# Substitutions in a minibinder against a DUF6431 domain-containing protein

The target is a DUF6431 domain-containing protein from Bacillota, or possibly one domain of it: MIIAKFIKNITEYNKLGKANIFPCKYGCTKCGYMGRLHRHGFYTRNVITRSSSYRIYILRIKCPSCGKTHSLLPSFLIPYYQYSFDAIFLCLYYSYVLEYSYNKIVSRFKELNTQSYFSISNIYSFRKRMSKVTPVTNSFFAHFDEYYYDMHNPEAKRIIEKIKTFIDSNEDFNKSYFIKMPKPFFSKP

The starting binder has 67 residues: METLIFKVKSIDQFMELMDLTMDTDEELDLELNQIYDSDEDGAMIVDIQPESDAKIIEKAVNDKLAQ

Computed backbone of the complex, before any changes:
């Protein structure tokens, strides 16, 4: 898969569907081919944001050199997950930084979206994943000296605070992580 | 598009099978699209493009469940 920044937010991305402008000039992450990857059809996937649910089109692009097909994922997605980066991050921020109870987090997601199925099980699973990825996520911040923290014992709260600062500076954390790191953010380490 | 459904007994089992599914996709370079849970059905759901890749995932997960 390849993570790309689109100019449009998820609402506009969904409205445009197949009519989105899809960047196809990416290096193949399998074989290193640096030419244009070719369009190879679409599939649909679920995405659940803090405020809405969508079923969006994802473009597949094929390397003409090795034949590998890649999903071209907008940077508001996390690979495999149906919850958007924004929803997952909000959950982790409520839990680790604001230290809300699980019941309070569920209530806050319900306030943002009355149709929300966001659950205590989601919170548990996201926290468990975050604990596993905290060390490797801390390694991303080693590329930015001002964001560097404790190399020996990073805490999830501190890492989430650094991600918050990165996002507040109007930076695309998910895309930046994909460029710098061997695997996408929140992936199995 | 194929959709696989696996019963799970707990969120911990869901996460274990999700990790196995992600590992299998990465190791064998499959065309896996999405993994999600259905808390209401107690299931892991896998959307995967070709039937041949779906059979590989189905075998890997079912073998794990049989342990």
């Amino acid at each position: 898969m390849i993570i790309a920044k689109f100019i449009k937010n998820i609402t506009e991305y969904n409205k445009l569907g197949k009519a989105n402008i899809f960047p196809c000039k990416y290096g193949c992450t399998k074989c290193g081919y640096m030419g244009r990857l070719h369009r190879h059809g679409f599939y649909t996937r679920n995405v659940i944001t803090r405020s809405s649910s969508y079923r969006i089109y994802i473009l597949r692009i094929k390397c003409p050199s090795c034949g590998k097909t890649h999903s071209l994922l907008p940077s508001f997605l996390i690979p495999y997950y149906q919850y958007s980066f924004d929803a997952i991050f909000l959950c982790l921020y409520y839990s680790y930084v604001l230290e809300y109870s699980y019941n309070k987090i569920v209530s806050r997601f319900k306030e943002l979206n009355t149709q929300s199925y966001f659950s205590i099980s989601n919170i548990y699973s996201f926290r468990k994943r975050m604990s596993k990825v905290t060390p490797v996520t801390n390694s991303f911040f080693a590329h930015f000296d001002e964001y560097y923290y404790d190399m020996h014992n990073p805490e999830a709260k501190r890492i989430i605070e650094k991600i918050k600062t990165f996002i507040d500076s109007n930076e695309d954390f998910n895309k930046s992580y994909f460029i710098k790191m061997p695997k996408p953010f929140f992936s199995k380490p | 598009m194929e959709t696989l459904i696996f019963k799970v007994k707990s969120i911990d089992q869901f996460m274990e099978l999700m990790d196995l599914t992600m590992d299998t996709d990465e190791e064998l370079d499959l065309e896996l699209n999405q993994i999600y849970d259905s808390d209401e059905d107690g299931a892991m759901i896998v959307d995967i493009q070709p039937e041949s890749d779906a059979k590989i995932i189905e075998k890997a997960v079912n073998d794990k469940l049989a342990q």

All structures and binding effects described here are computed, and none has been measured.

The site is rich in basic and aromatic side chains. The binder's first helix runs from a helical patch of the target (S121, Y124, S125, K128, R129 and K132) toward target loop residues Y80, Y81, K183 and K188. The binder's second strand hydrogen-bonds to the backbone of target Y80 and meets target Y43, R45, N46 and Q82, while the loop before it reaches target K30 and K68.

Each step ranks a variant against the current lead, the best design so far. Substitutions always refer to the binder.

## Step 1: Q34→E

Glutamate replaces glutamine in the second strand, and predicted binding is greatly reduced. Q34 rests against target R45, N46 and Q82 and hydrogen-bonds to the N46 backbone. Glutamate has a similar shape but lacks the amide's hydrogen-bond donor and costs more to desolvate. Either difference could matter, although the variant cannot be placed reliably on the target.

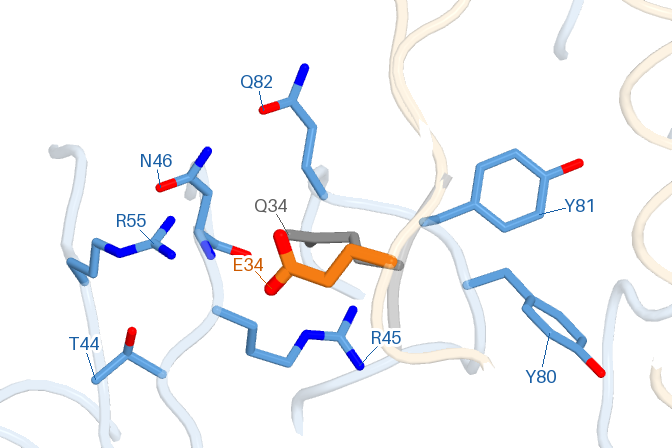
Q34→E overlaid on the starting pose near target R45, N46 and Q82, with the old side chain gray, the new one orange and target residues blue. Throughout, dashed lines are the polar contacts of just the one model drawn; some don't hold up in repeat predictions, and the text doesn't count them.

## Step 2: M1→F

With phenylalanine at the binder's N-terminus, predicted binding is sharply reduced. The original methionine lies against target Y43. Two aromatic rings can pack well together, but a rigid ring may not fit where a flexible chain does. The modelled complex is too uncertain to confirm this.

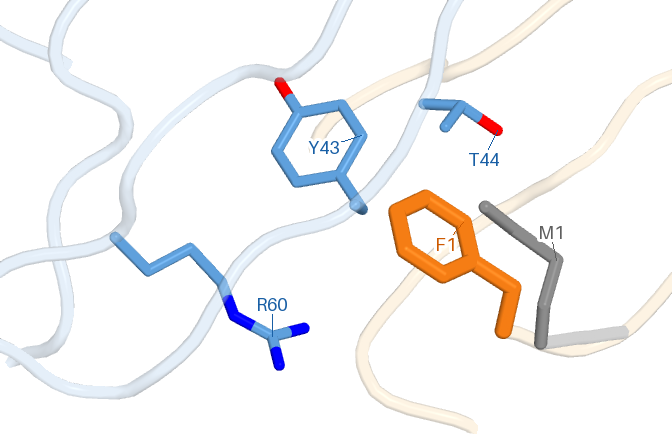
M1→F overlaid on the starting pose, with target Y43, T44 and R60.

## Step 3: M1→W

Tryptophan at the same position also leaves predicted binding greatly reduced. Again no dependable pose emerges. Together, the two variants suggest that this spot beside target Y43 suits methionine better than a bulky ring.

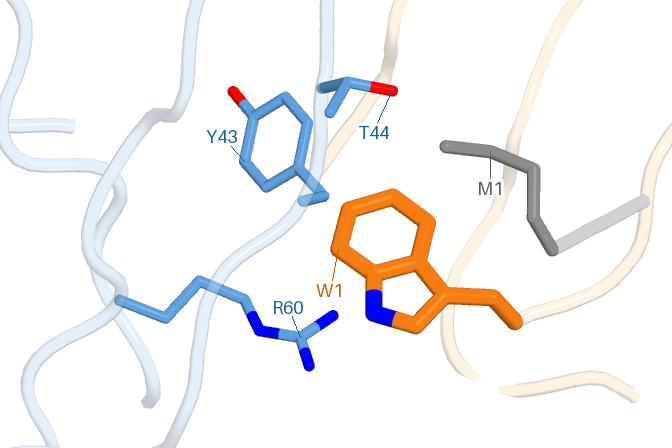
M1→W overlaid on the starting pose, with target Y43, T44 and R60.

## Step 4: D37→Y

Tyrosine replaces aspartate in the second strand, and predicted binding is greatly improved. D37 only grazes target Q82 and N122, whereas Y37 packs against target S121. Elsewhere, binder M15 gains contact with target R129, and binder D39 gains a hydrogen bond to S121. The ring probably supplies surface that the short carboxylate cannot, helping to seat the binder against the helical patch. This variant becomes the current lead.

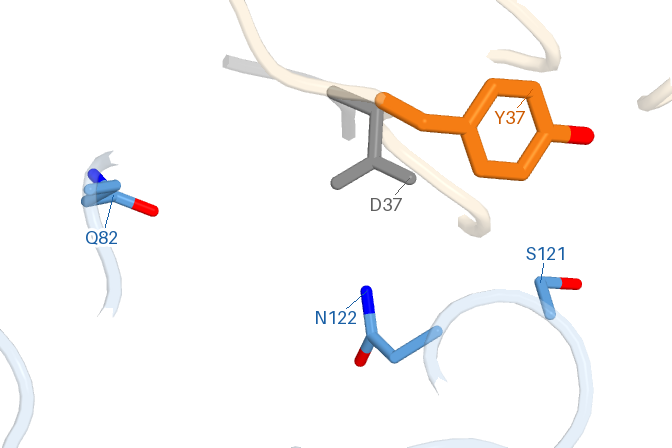
D37→Y beside target Q82, S121 and N122.

## Step 5: D12→K + N33→F

A charge reversal in the first helix accompanies a new ring in the second strand. Predicted binding is strongly reduced. D12 hydrogen-bonds to target Y124 and forms a salt bridge with target K128, while K12 finds no stable partner. F33 touches target Y43, as N33 does, and contact with target R129 passes from binder M15 to M22. Losing the acid beside a basic patch is the likelier cause, but neither substitution is tested alone.

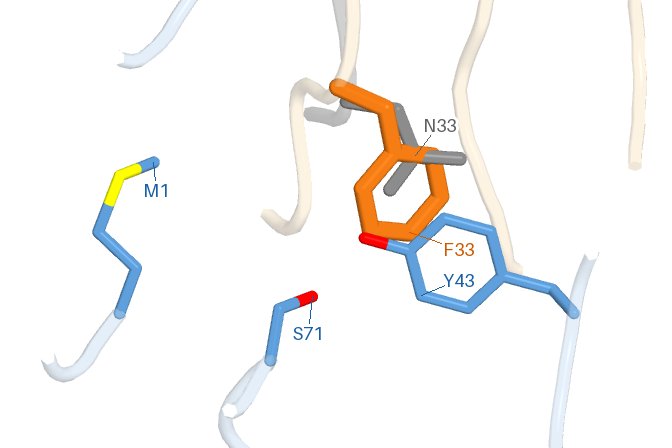
N33→F with the target's M1, Y43 and S71.

## Step 6: D25→F

Placing phenylalanine near the end of the first helix greatly reduces predicted binding. D25 lies against target Y80 and hydrogen-bonds to it. F25 makes no lasting target contact, and the binder adopts a different pose. The polar contact, which a phenyl ring cannot reproduce, may help hold the helix in register.

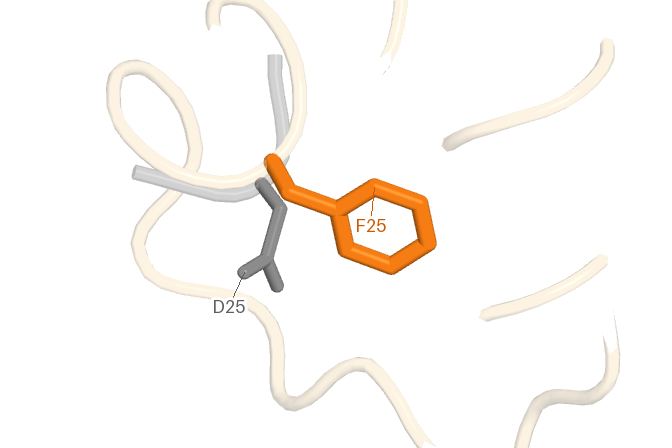
D25→F, with the current lead laid onto the variant's pose and no target residues drawn.

## Step 7: Q34→W + I35→W

When two neighboring strand residues become tryptophan, predicted binding is much reduced. W34 touches target R45, N46, Y80 and Q82 but lacks glutamine's hydrogen bond to the N46 backbone. W35 preserves isoleucine's packing and backbone hydrogen bond with target Y80. The lost bond or crowding by the large rings may outweigh the broader contact, and the two positions cannot be separated here.

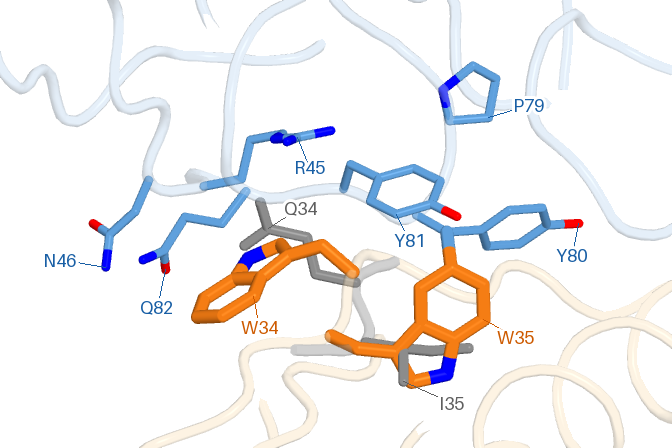
Q34→W + I35→W among target R45, N46, Y80 and Q82.

## Step 8: D19→A + I35→L

Alanine enters the first helix and leucine the second strand, and predicted binding is greatly reduced. D19 forms a salt bridge with target R129, whereas A19 merely brushes target K188. L35 keeps the contacts that I35 makes with target Y80. The missing charge pair is the most visible explanation, although leucine's lower preference for strands could contribute.

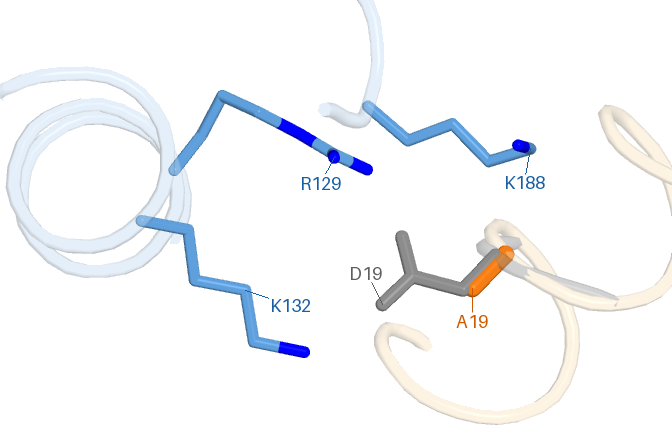
D19→A with target R129, K132 and K188.

## Step 9: D19→Y

With tyrosine at position 19 as the only change, predicted binding is reduced. The salt bridge to target R129 gives way to packing against the same arginine. Binder E26 gains a salt bridge with target K188, while binder D23 stops packing against that lysine. Aromatic contact appears to be an incomplete replacement for negative charge in this basic region.

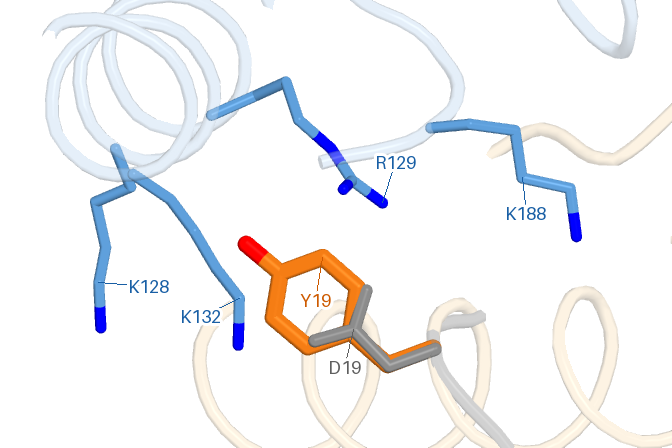
D19→Y with target K128, R129, K132 and K188.

## Step 10: D25→W

Tryptophan takes the place of the helix's D25, leaving predicted binding sharply reduced. The hydrogen bond and packing with target Y80 disappear, and in a changed pose W25 makes a backbone hydrogen bond with target R60. Both aromatic replacements thus move the binder, which supports a positioning role for aspartate.

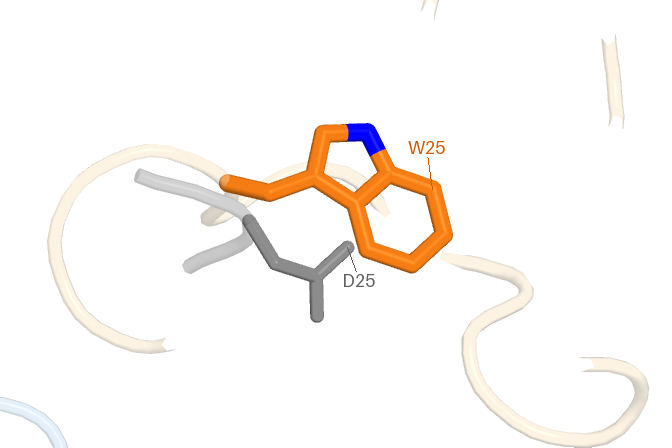
D25→W, with the current lead laid onto the variant's pose and no target residues drawn.

## Step 11: N33→I + Q49→R

Isoleucine in the second strand is combined with arginine in a later loop. Predicted binding is improved. N33 touches target Y43, while I33 reaches both Y43 and R45. Q49 only skims target Y43 and R60, whereas R49 packs against both, despite the like charge on R60. Binder Q34 also shifts its hydrogen bond from the target's N46 backbone to R45.

Branched isoleucine suits a strand, and arginine's long chain can lie along a ring, so either may help. Both are carried forward with Y37 in the new lead.

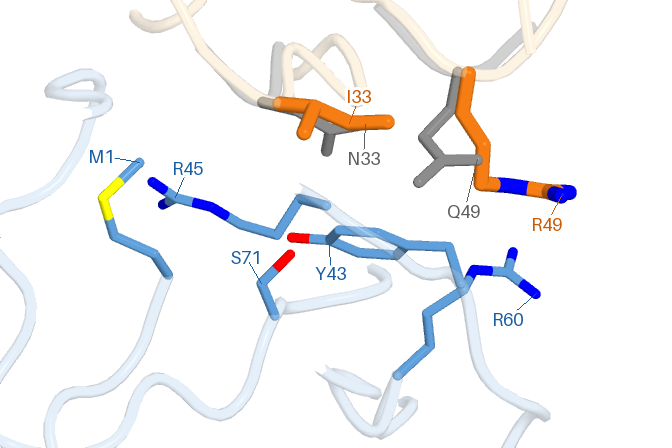
N33→I + Q49→R with target Y43, R45 and R60.

## Step 12: R49→E

Reversing the charge at loop position 49 leaves predicted binding essentially unchanged. E49 forms a salt bridge with target R60 but gives up arginine's packing against Y43 and R60. Other contacts shift too: target K188 gains a salt bridge with binder E26 and loses packing with binder D19 and D23. The gains and losses seem to balance, and the current lead keeps R49.

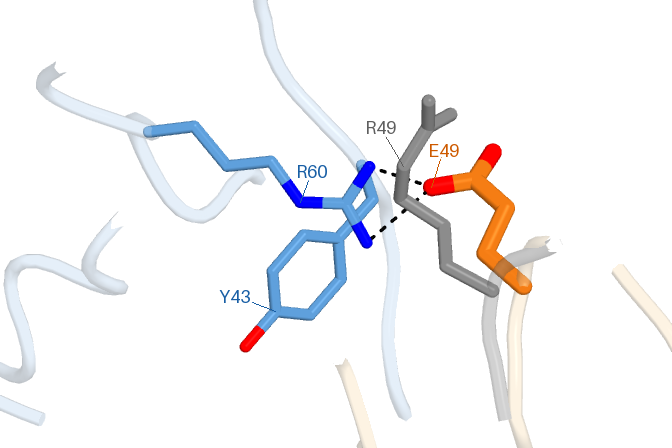
R49→E beside target Y43 and R60.

## Step 13: M15→D

Aspartate replaces methionine in the first helix, and predicted binding is greatly reduced. M15 lies across target S125, K128 and R129, and the variant has no trustworthy pose. Lysine and arginine carry their charges on long hydrocarbon stems, which methionine can cover. A short acid probably loses that packing and pays for partial burial, even with positive charges nearby.

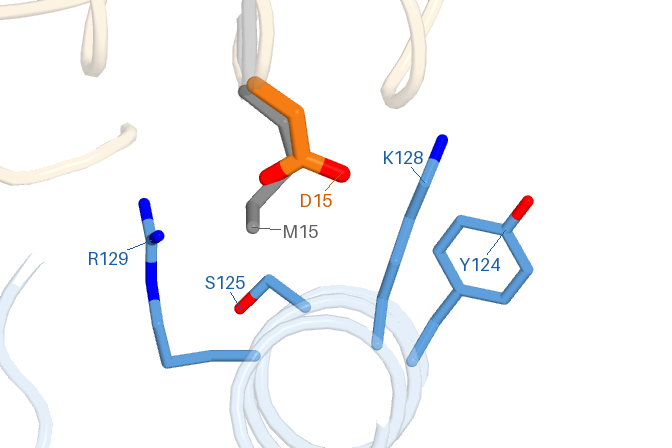
M15→D overlaid on the current lead's pose, with target Y124, S125, K128 and R129.

## Step 14: D29→L + Q34→S

Leucine in the loop after the first helix, together with serine in the second strand, strongly reduces predicted binding. In the lead, D29 forms salt bridges with target K30 and K68, and Q34 hydrogen-bonds to target R45 while touching Q82. Leucine cannot pair with the lysines, and serine may be too short to replace glutamine. The variant's placement is uncertain, and neither loss can be singled out.

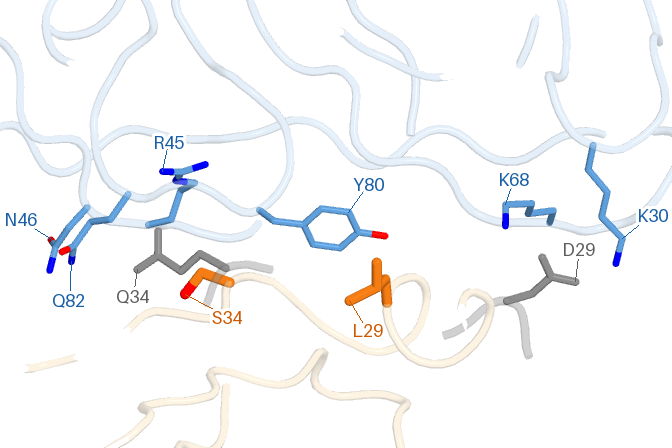
D29→L + Q34→S overlaid on the current lead's pose, with target K30, R45, K68 and Q82.

## Step 15: D25→F + I33→M

Phenylalanine at helix position 25 is now paired with methionine in the strand, and predicted binding is again greatly reduced. F25 loses aspartate's contacts with target Y80, and the binder sits differently. M33 makes backbone hydrogen bonds with target T44 in place of isoleucine's packing against Y43 and R45. Step 6 suggests that D25→F could account for the decline by itself.

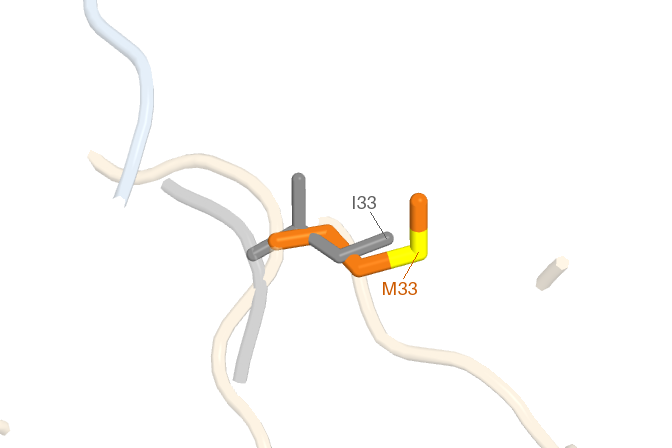
I33→M, with the current lead laid onto the variant's pose and no target residues drawn.

## Step 16: Q34→E + R49→E

With glutamate at both strand position 34 and loop position 49, predicted binding is reduced. E34 trades glutamine's hydrogen bond to target R45 for a salt bridge and still touches Q82. E49 exchanges packing for a salt bridge with target R60, and binder I33 loses contact with target R45.

Since R49→E alone is about neutral, and Q34→E is unfavorable in step 1, position 34 is the probable cause. A new salt bridge need not repay the cost of desolvating a charge and disturbing nearby packing.

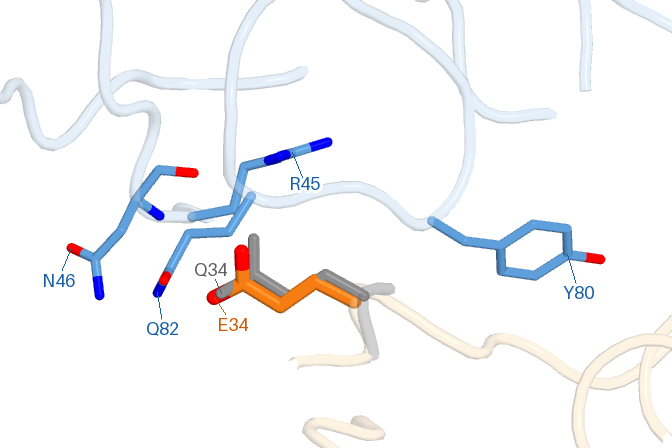
Q34→E with target R45, N46, Y80 and Q82.

## The final design

The best design of the series is the lead from step 11, carrying N33→I + D37→Y + Q49→R. Its predicted binding is greatly improved over the start, and its interface is modelled with confidence.

Final sequence: METLIFKVKSIDQFMELMDLTMDTDEELDLELIQIYYSDEDGAMIVDIRPESDAKIIEKAVNDKLAQ

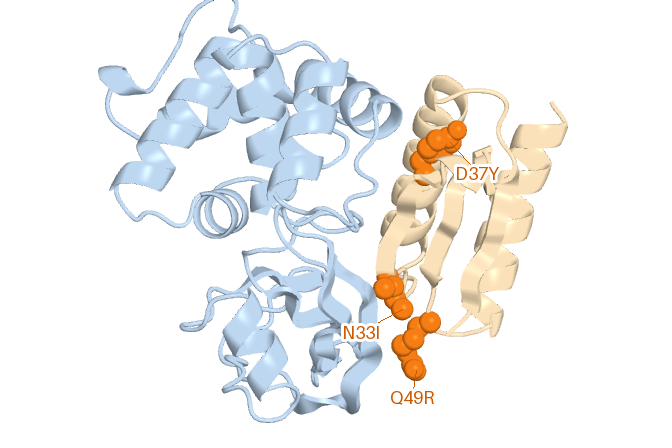
The whole final complex, with the target pale blue, the binder pale orange and the substituted side chains I33, Y37 and R49 as orange spheres.

## What this target wants from a binder

The predictions favor a first helix that combines precisely placed acids with nonpolar packing. Binder D12 pairs with target K128, D19 with target R129 and K132, and D25 hydrogen-bonds to target Y80, while M15 covers the helical patch. Binder D23, E26 and D29 meet further target lysines, though none is tested alone.

Along the second strand, the favored arrangement keeps a neutral glutamine at 34 and the backbone bond from I35 to target Y80. Tyrosine at 37, against target S121, gives the largest predicted gain. Isoleucine at 33 and arginine at 49 help as a pair near target Y43, and position 49 accepts glutamate about equally well.

The predictions disfavor aromatic rings at binder positions 19 and 25, and at position 1 in the starting design. They also disfavor acids at 15 and 34. Although the site is basic, added negative charge is no general substitute for close packing and well-matched hydrogen bonds.